Target, prefoldin subunit beta from Archaea: MDLNLTPYLQEKLKQAQTIQQQLESVISQRYQFDLKVKEISKTLEELGKLEEGSGVFKSVGSILIPVKDVNLLKKELEEEKETLEVRIRTLEKQQKMLEDKYKEIQEEFSKAYGKGQSG

Starting nanobody, numbered sequentially along the chain: QVQLVESGGGLVQAGGSLRLSCAASGSILSFADVGWYRQAPGKQRELVAAIAWYGKTNYADSVKGRFTLSRDNAKNTVYLQMNSLKPEDTAVYYCNVRLARSYWGQGTQVTVSS

Structure prediction before any mutation:
Amino acid sequence: MDLNLTPYLQEKLKQAQTIQQQLESVISQRYQFDLKVKEISKTLEELGKLEEGSGVFKSVGSILIPVKDVNLLKKELEEEKETLEVRIRTLEKQQKMLEDKYKEIQEEFSKAYGKGQSG
Amino acid sequence: QVQLVESGGGLVQAGGSLRLSCAASGSILSFADVGWYRQAPGKQRELVAAIAWYGKTNYADSVKGRFTLSRDNAKNTVYLQMNSLKPEDTAVYYCNVRLARSYWGQGTQVTVSS
């Protein structure tokens, strides 16, 4: 950025850059939580298909451990999923707030450098 | 992670047209620098067209008047309309989205035959 920025716009540019970093972090966290929710959902779906008495194992590091109580496993997975969904909703609200602040700065720069329909 | 998926490349005769698309994961295009770069064999990657985060569009001199960059924020997709293609436009075209970091697509080959 090598244009004639006023001190005011220089400060706004730094704010925009900070918001971009925050948005990148929030988007990455939402993606990771969404992947985990999808994984848990698939696991619960497959557990719901199992006949009584089927062997169920969970991976702990490099070993498989038999699951003694499949109903408890289902409950724990459902609770983990619900917790992640709450966290995702919190991140969605945070993202919206960051986007609204960023839009204000975008409009200031658009007015300063985007007027005239240059693109 | 932000993921980018390019499409629309291919083989076309000189004078022809192609439209490249880049779909982004997440709702990120409205607050990023977004653009297309290209790289021919043995050459450095060069800017083709970009939209700054605040809306200004820039084109390489070699493509002005022939290429049009556009963005559909509702679909999280950026487009490059390439008209009047020349053999020298032959390259791998990369979508780029710049937030705090740069994200790149896998590239799509454009080949313009004489």
């Amino acid at each position: 950025m090598d244009l004639n920025l006023t001190p005011y716009l220089q400060e706004k540019l730094k704010q925009a850059q900070t918001i971009q970093q925050q948005l990148e972090s929030v988007i990455s966290q939402r993606y990771q939580f969404d992947l985990k929710v999808k994984e848990i959902s698939k696991t619960l779906e497959e557990l719901g298909k199992l006949e009584e008495g089927s062997g169920v194992f969970k991976s702990v590091g490099s070993i498989l451990i038999p699951v003694k109580d499949v109903n408890l496993l289902k409950k724990e997975l459902e609770e983990e999923k619900e917790t992640l969904e709450v966290r995702i909703r919190t991140l969605e609200k945070q993202q919206k707030m960051l986007e609204d602040k960023y839009k204000e700065i975008q409009e200031e720069f658009s007015k300063a450098y985007g007027k005239g329909q240059s693109g | 992670q932000v993921q980018l998926v390019e499409s629309g490349g291919g083989l076309v005769q000189a004078g022809g047209s192609l439209r490249l698309s880049c779909a982004a994961s997440g709702s990120i295009l409205s607050f990023a620098d977004v653009g297309w770069y290209r790289q021919a064999p043995g050459k450095q990657r060069e800017l083709v067209a970009a939209i700054a985060w605040y809306g200004k569009t820039n084109y390489a001199d070699s493509v002005k008047g022939r290429f049009t960059l556009s963005r559909d924020n509702a679909k999280n997709t950026v487009y490059l309309q390439m008209n009047s293609l020349k053999p020298e436009d032959t390259a791998v075209y990369y979508c780029n989205v710049r937030l705090a970091r740069s994200y790149w697509g896998q590239g799509t080959q454009v080949t313009v035959s004489s």

All structures are computed rather than measured, and every reported effect rests on a model's prediction of the interface.

## Round 1

Together, F31L (CDR1), K56P (CDR2) and R101N (CDR3) are predicted to be beneficial. Leu31 retains contact with target Glu99 and Tyr102 but loses Gln20 and Leu23, while Pro56 rests against target Gly114. Asn101 gives up arginine's salt bridge to target Glu24 yet keeps the backbone hydrogen bond, and binder Ala100 gains packing against target Gln20 and Glu24. The salt bridge thus appears dispensable. All three mutations enter the baseline, their individual contributions unresolved.

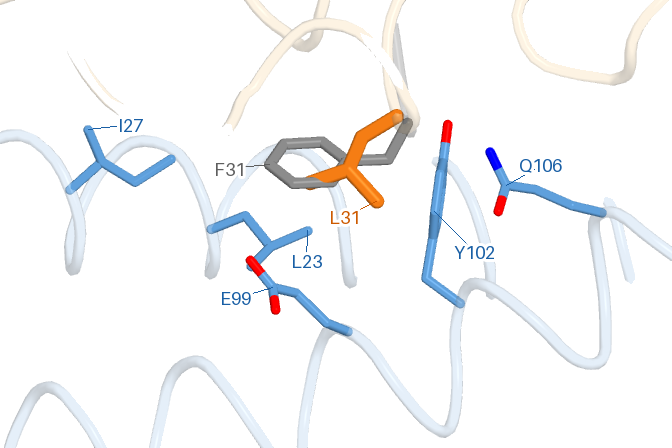
F31L beside target Leu23, Glu99 and Tyr102, with the old side chain gray, the new one orange and target residues blue. The close-ups each come from a single predicted structure, whose polar contacts are dashed; the description keeps to bonds found in a majority of the models.

## Round 2

S27Q (CDR1) with L99H (CDR3) is predicted to be strongly deleterious. Gln27 finds no stable partner. Whereas Leu99 packs against target Gln20 and Glu24, His99 reaches only Gln20, and binder Asn101 loses its backbone hydrogen bond to Glu24. A polar ring may seat CDR3 less well than leucine does. The baseline stands.

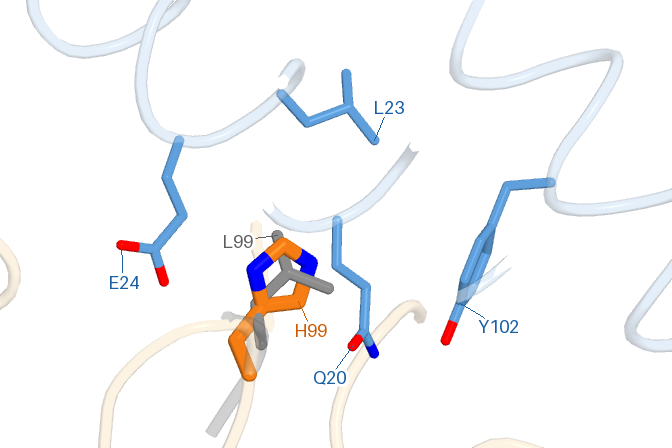
L99H with target Gln20, Leu23, Glu24 and Tyr102.

## Round 3

A strongly deleterious effect is predicted for L31F (CDR1) plus N101G (CDR3), and neither is kept. Phe31 touches more of the target than leucine, adding Gln20, Leu23 and Lys103. Gly101, however, loses the hydrogen bond to target Glu24 and only grazes it. Glycine's flexibility may loosen CDR3, although the phenylalanine could share the cost.

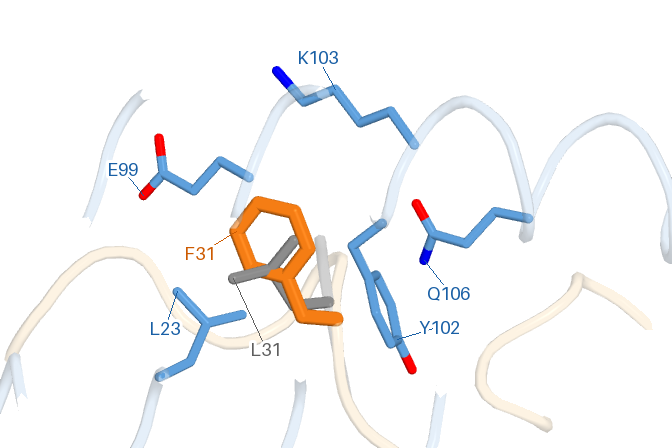
L31F among target Leu23, Glu99, Tyr102 and Lys103.

## Round 4

Y54L (CDR2) and Y103S (CDR3) are jointly predicted to be strongly deleterious and are discarded. In the baseline, Tyr54 lies against target Phe109 and Tyr113, while binder Tyr103 packs against and hydrogen-bonds to target Glu24. The variant cannot be placed reliably, perhaps because it removes aromatic contacts from two separate patches.

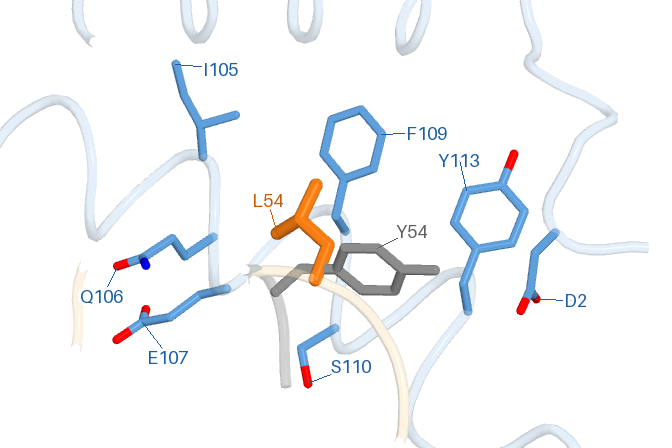
Y54L near target Phe109 and Tyr113, with the variant superimposed on the earlier design's pose.

## Round 5

The CDR3 pair L99Y and N101K is predicted to be deleterious. Tyr99 adds target Leu23 to leucine's contacts, but Lys101 makes no lasting contact, and the backbone hydrogen bonds from binder positions 100 and 101 to target Glu24 disappear. A positive charge near this glutamate evidently does not guarantee a salt bridge. The baseline is unchanged.

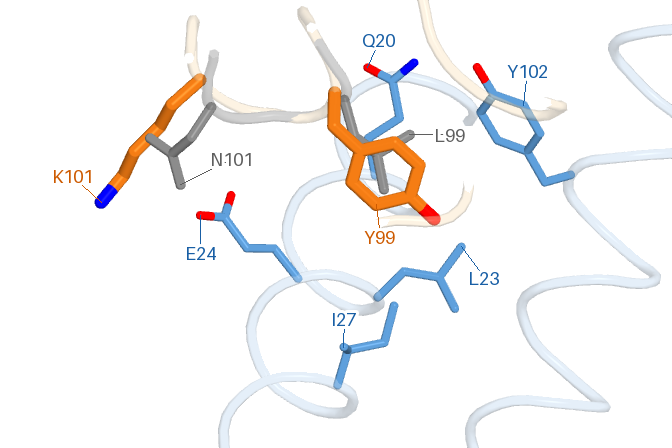
L99Y and N101K with target Gln20, Leu23 and Glu24.

## Round 6

The prediction for S27G (CDR1) with L99F (CDR3) is neutral, so neither is adopted. Gly27 drops serine's marginal contact with target Glu99. Phe99 extends its packing to target Leu23 and Tyr102, while binder Trp53 loses target Ala16. Position 99 seems to accommodate a nonpolar ring without clear gain.

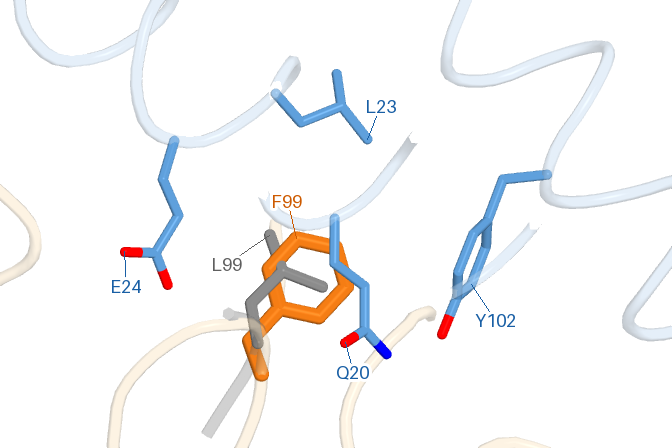
L99F with target Gln20, Leu23, Glu24 and Tyr102.

## Round 7

Combining W53Y (CDR2) and A100H (CDR3) is predicted to be strongly deleterious. Baseline Trp53 spans target Ala16, Tyr102, Ile105, Gln106 and Phe109, and Ala100 sits against target Gln20, Gln21 and Glu24. No dependable pose emerges for the variant. Tyrosine may underfill the first site, or histidine may crowd the second; both are rejected.

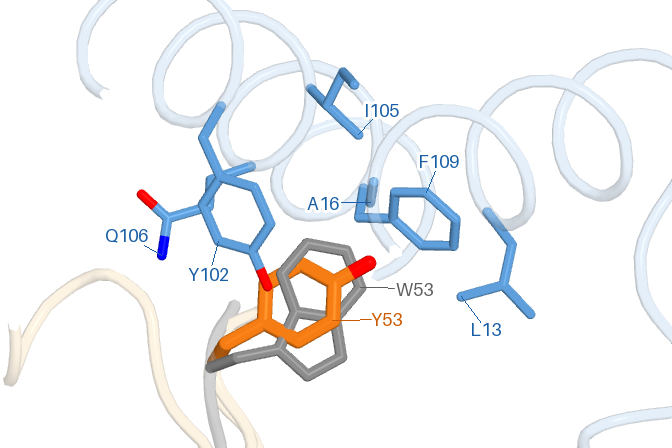
W53Y among target Ala16, Tyr102, Ile105 and Phe109.

## Round 8

S27T (CDR1) and T57I (CDR2) together are predicted to be beneficial, and both join the baseline. Position 27 shifts its faint contact from target Glu99 to target Ile27, against which binder Ile28 now packs. Ile57 forms a backbone hydrogen bond to target Gln117, where threonine had no stable contact. Since that bond uses the main chain, any help from isoleucine may come through positioning the loop.

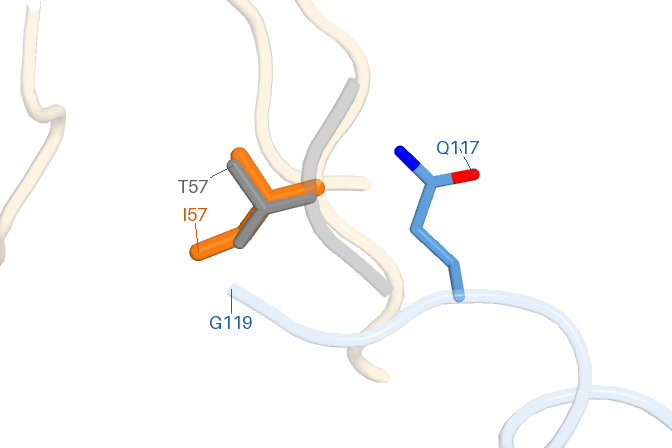
T57I beside target Gln117 and Gly119.

## Round 9

T27I (CDR1) plus P56W (CDR2) is predicted to be neutral and is not retained. Binder Ile27 has no persistent contact, where threonine had only a faint one, and Trp56 trades proline's packing on target Gly114 for Met1. Both positions seem peripheral, with little to gain from hydrophobic bulk.

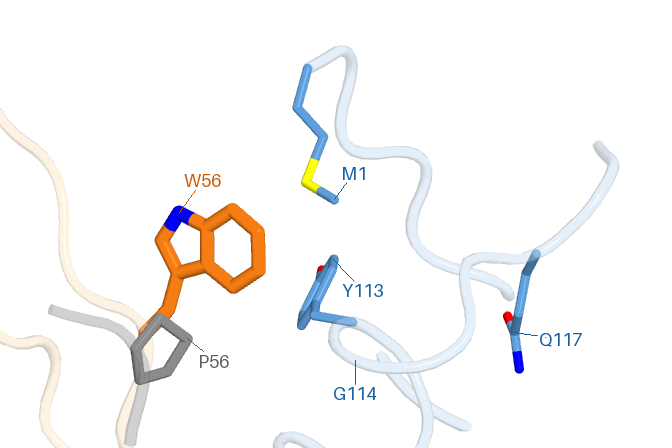
P56W with target Met1, Tyr113 and Gly114.

## Round 10

For G26R (CDR1) with A100E (CDR3), the predicted effect is strongly deleterious. Arg26 reaches target Tyr31, whereas glycine only brushed target Ile27. Glu100 keeps alanine's contacts with target Gln21 and Glu24 but loses Gln20. Repulsion between the two glutamates is plausible, though replacing the glycine might also strain CDR1. The baseline remains.

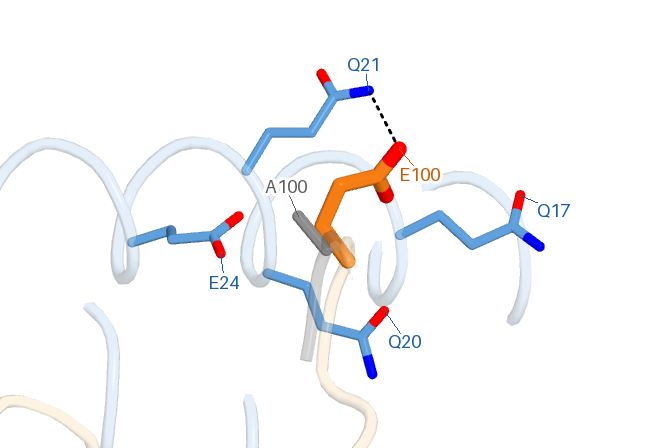
A100E beside target Gln20, Gln21 and Glu24.

## Round 11

L31A (CDR1), N58D and Y59Q (both CDR2) are collectively predicted to be neutral and are not carried forward. Ala31 loses leucine's contact with target Lys103 but preserves the packing and backbone hydrogen bond to Tyr102, suggesting that a large side chain is unnecessary here. Positions 58 and 59 lose only glancing contacts with the target's C-terminal tail.

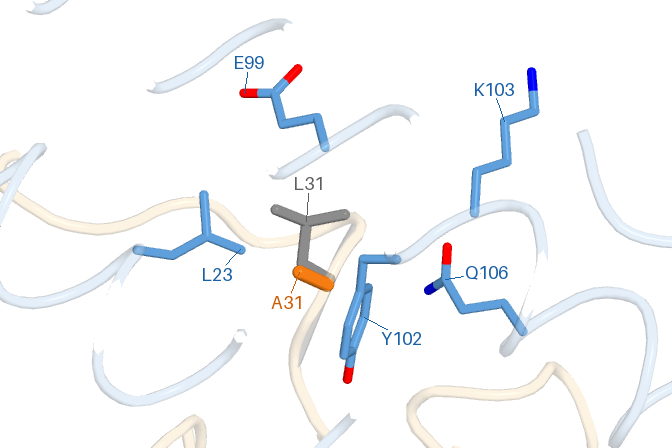
L31A with target Glu99, Tyr102 and Lys103.

## Round 12

Introducing L31R (CDR1) and Y54K (CDR2) is predicted to be strongly deleterious. Baseline Leu31 packs against target Tyr102 and Lys103, and Tyr54 against target Leu3, Phe109 and Tyr113. The variant's placement is uncertain, but positive charges would probably suit neither the neighborhood of Lys103 nor the hydrophobic patch. Both mutations are dropped.

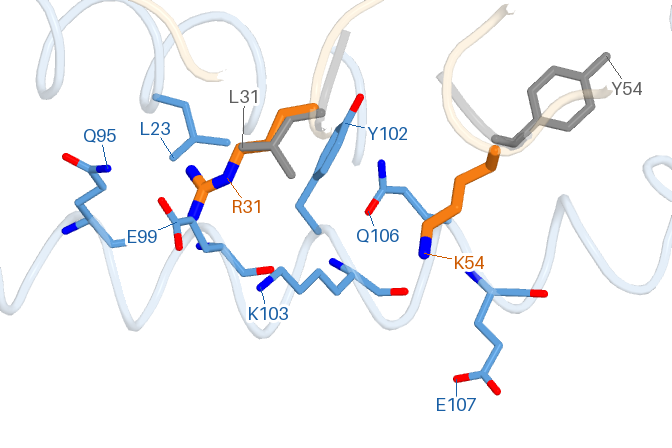
L31R and Y54K, superimposed on the earlier design's pose, with target Tyr102, Lys103 and Gln106.

## Round 13

I28N (CDR1) with Y54L (CDR2) is predicted to be strongly deleterious, leaving the baseline intact. The mutations replace the isoleucine that packs against target Ile27 and the ring that meets target Leu3, Phe109 and Tyr113, and no reliable pose results. The repeated loss with Leu54 hints that hydrophobicity alone is insufficient there, though the mutation is never tested by itself.

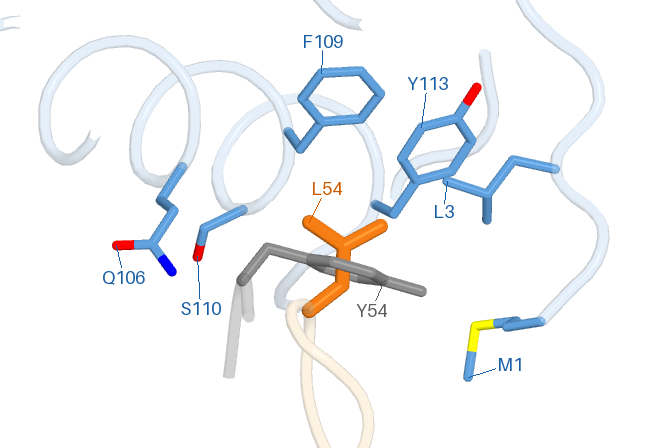
Y54L with target Leu3, Phe109 and Tyr113.

## Round 14

A beneficial effect is predicted for Y54F and P56K, both in CDR2, and they enter the baseline. Phe54 keeps tyrosine's partners and adds target Gln106, suggesting that the hydroxyl is expendable. Lys56, the starting residue, only skims the target around Gly114, where proline packed. Elsewhere, binder Leu31 and Leu99 gain target Leu23, and framework Ser25 meets target Tyr31, while binder Tyr103 loses its packing against Glu24.

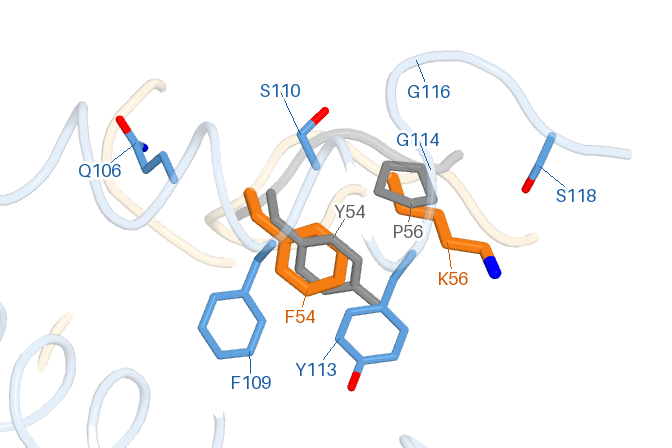
Y54F and P56K with target Gln106, Phe109, Tyr113 and Gly114.

## Round 15

F54W (CDR2) and Y103F (CDR3) are predicted to be neutral as a pair, and the baseline stays. Trp54 adds target Ser110 to phenylalanine's contacts, while Phe103, lacking a hydroxyl, loses the hydrogen bond to target Glu24. Either both changes are minor or they offset each other.

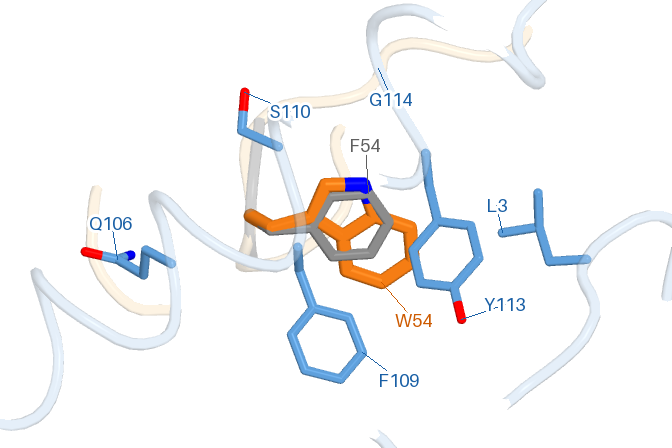
F54W with target Phe109, Ser110 and Tyr113.

## Round 16

The adjacent CDR2 mutations F54T and G55T are predicted to be deleterious and are set aside. Thr54 retains only target Phe109, losing Leu3, Gln106 and Tyr113. Thr55, like the glycine it replaces, makes only marginal contact. Threonine at position 54 is probably too small to cover the patch.

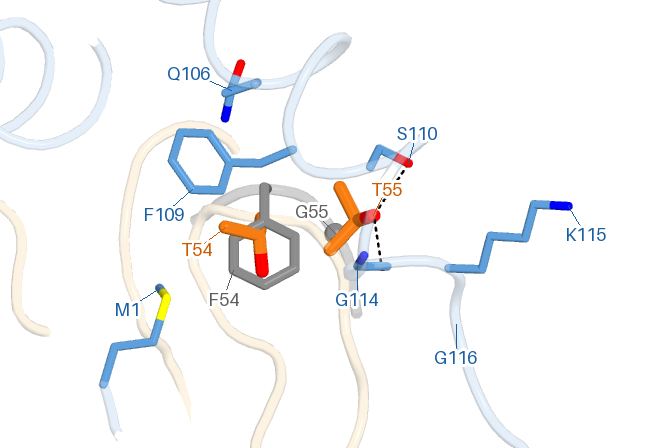
F54T and G55T with target Gln106, Phe109, Ser110 and Gly116.

## Final design and target preferences

The best design comes from round 14 and carries S27T, F31L, Y54F, T57I and R101N. Its interface is modelled with confidence, and it is predicted to be far better than the start.

Final sequence: QVQLVESGGGLVQAGGSLRLSCAASGTILSLADVGWYRQAPGKQRELVAAIAWFGKINYADSVKGRFTLSRDNAKNTVYLQMNSLKPEDTAVYYCNVRLANSYWGQGTQVTVSS

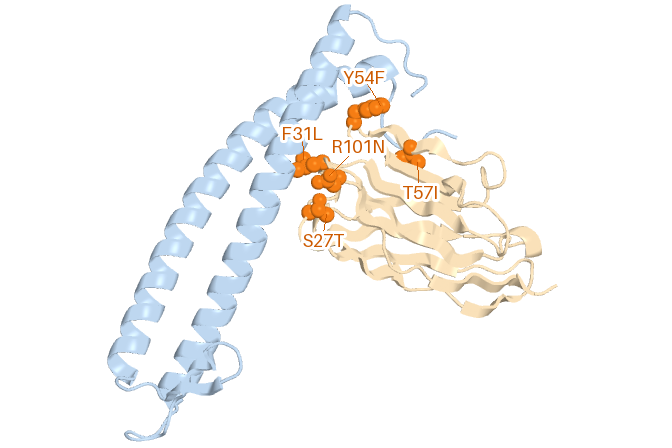
The final complex, with the target pale blue, the binder pale orange and side chains that differ from the start as orange spheres.

The predictions favor aromatic CDR2 residues against the target's helical surface from Tyr102 to Tyr113: tryptophan at position 53 and phenylalanine at 54, where tyrosine and tryptophan also appear acceptable. In CDR1, they favor Ile28 against target Ile27 and a modest nonpolar residue, leucine or alanine, at position 31, with the backbones of Ser30 and Leu31 hydrogen-bonding to target Gln106 and Tyr102, respectively.

CDR3 centers on target Glu24, where the favored arrangement uses hydrogen bonds from the Ala100 backbone, Asn101 and Tyr103, supported by nonpolar leucine or phenylalanine at position 99. At the periphery, Ile57 meets target Gln117, and positions 56, 58 and 59 appear tolerant.

Because mutations always come in groups, the features to avoid are inferred: nonaromatic residues at binder position 54, a smaller ring at 53, arginine at 31, polar residues at 28, polar rings at 99, bulk or negative charge at 100, and glycine or lysine at 101.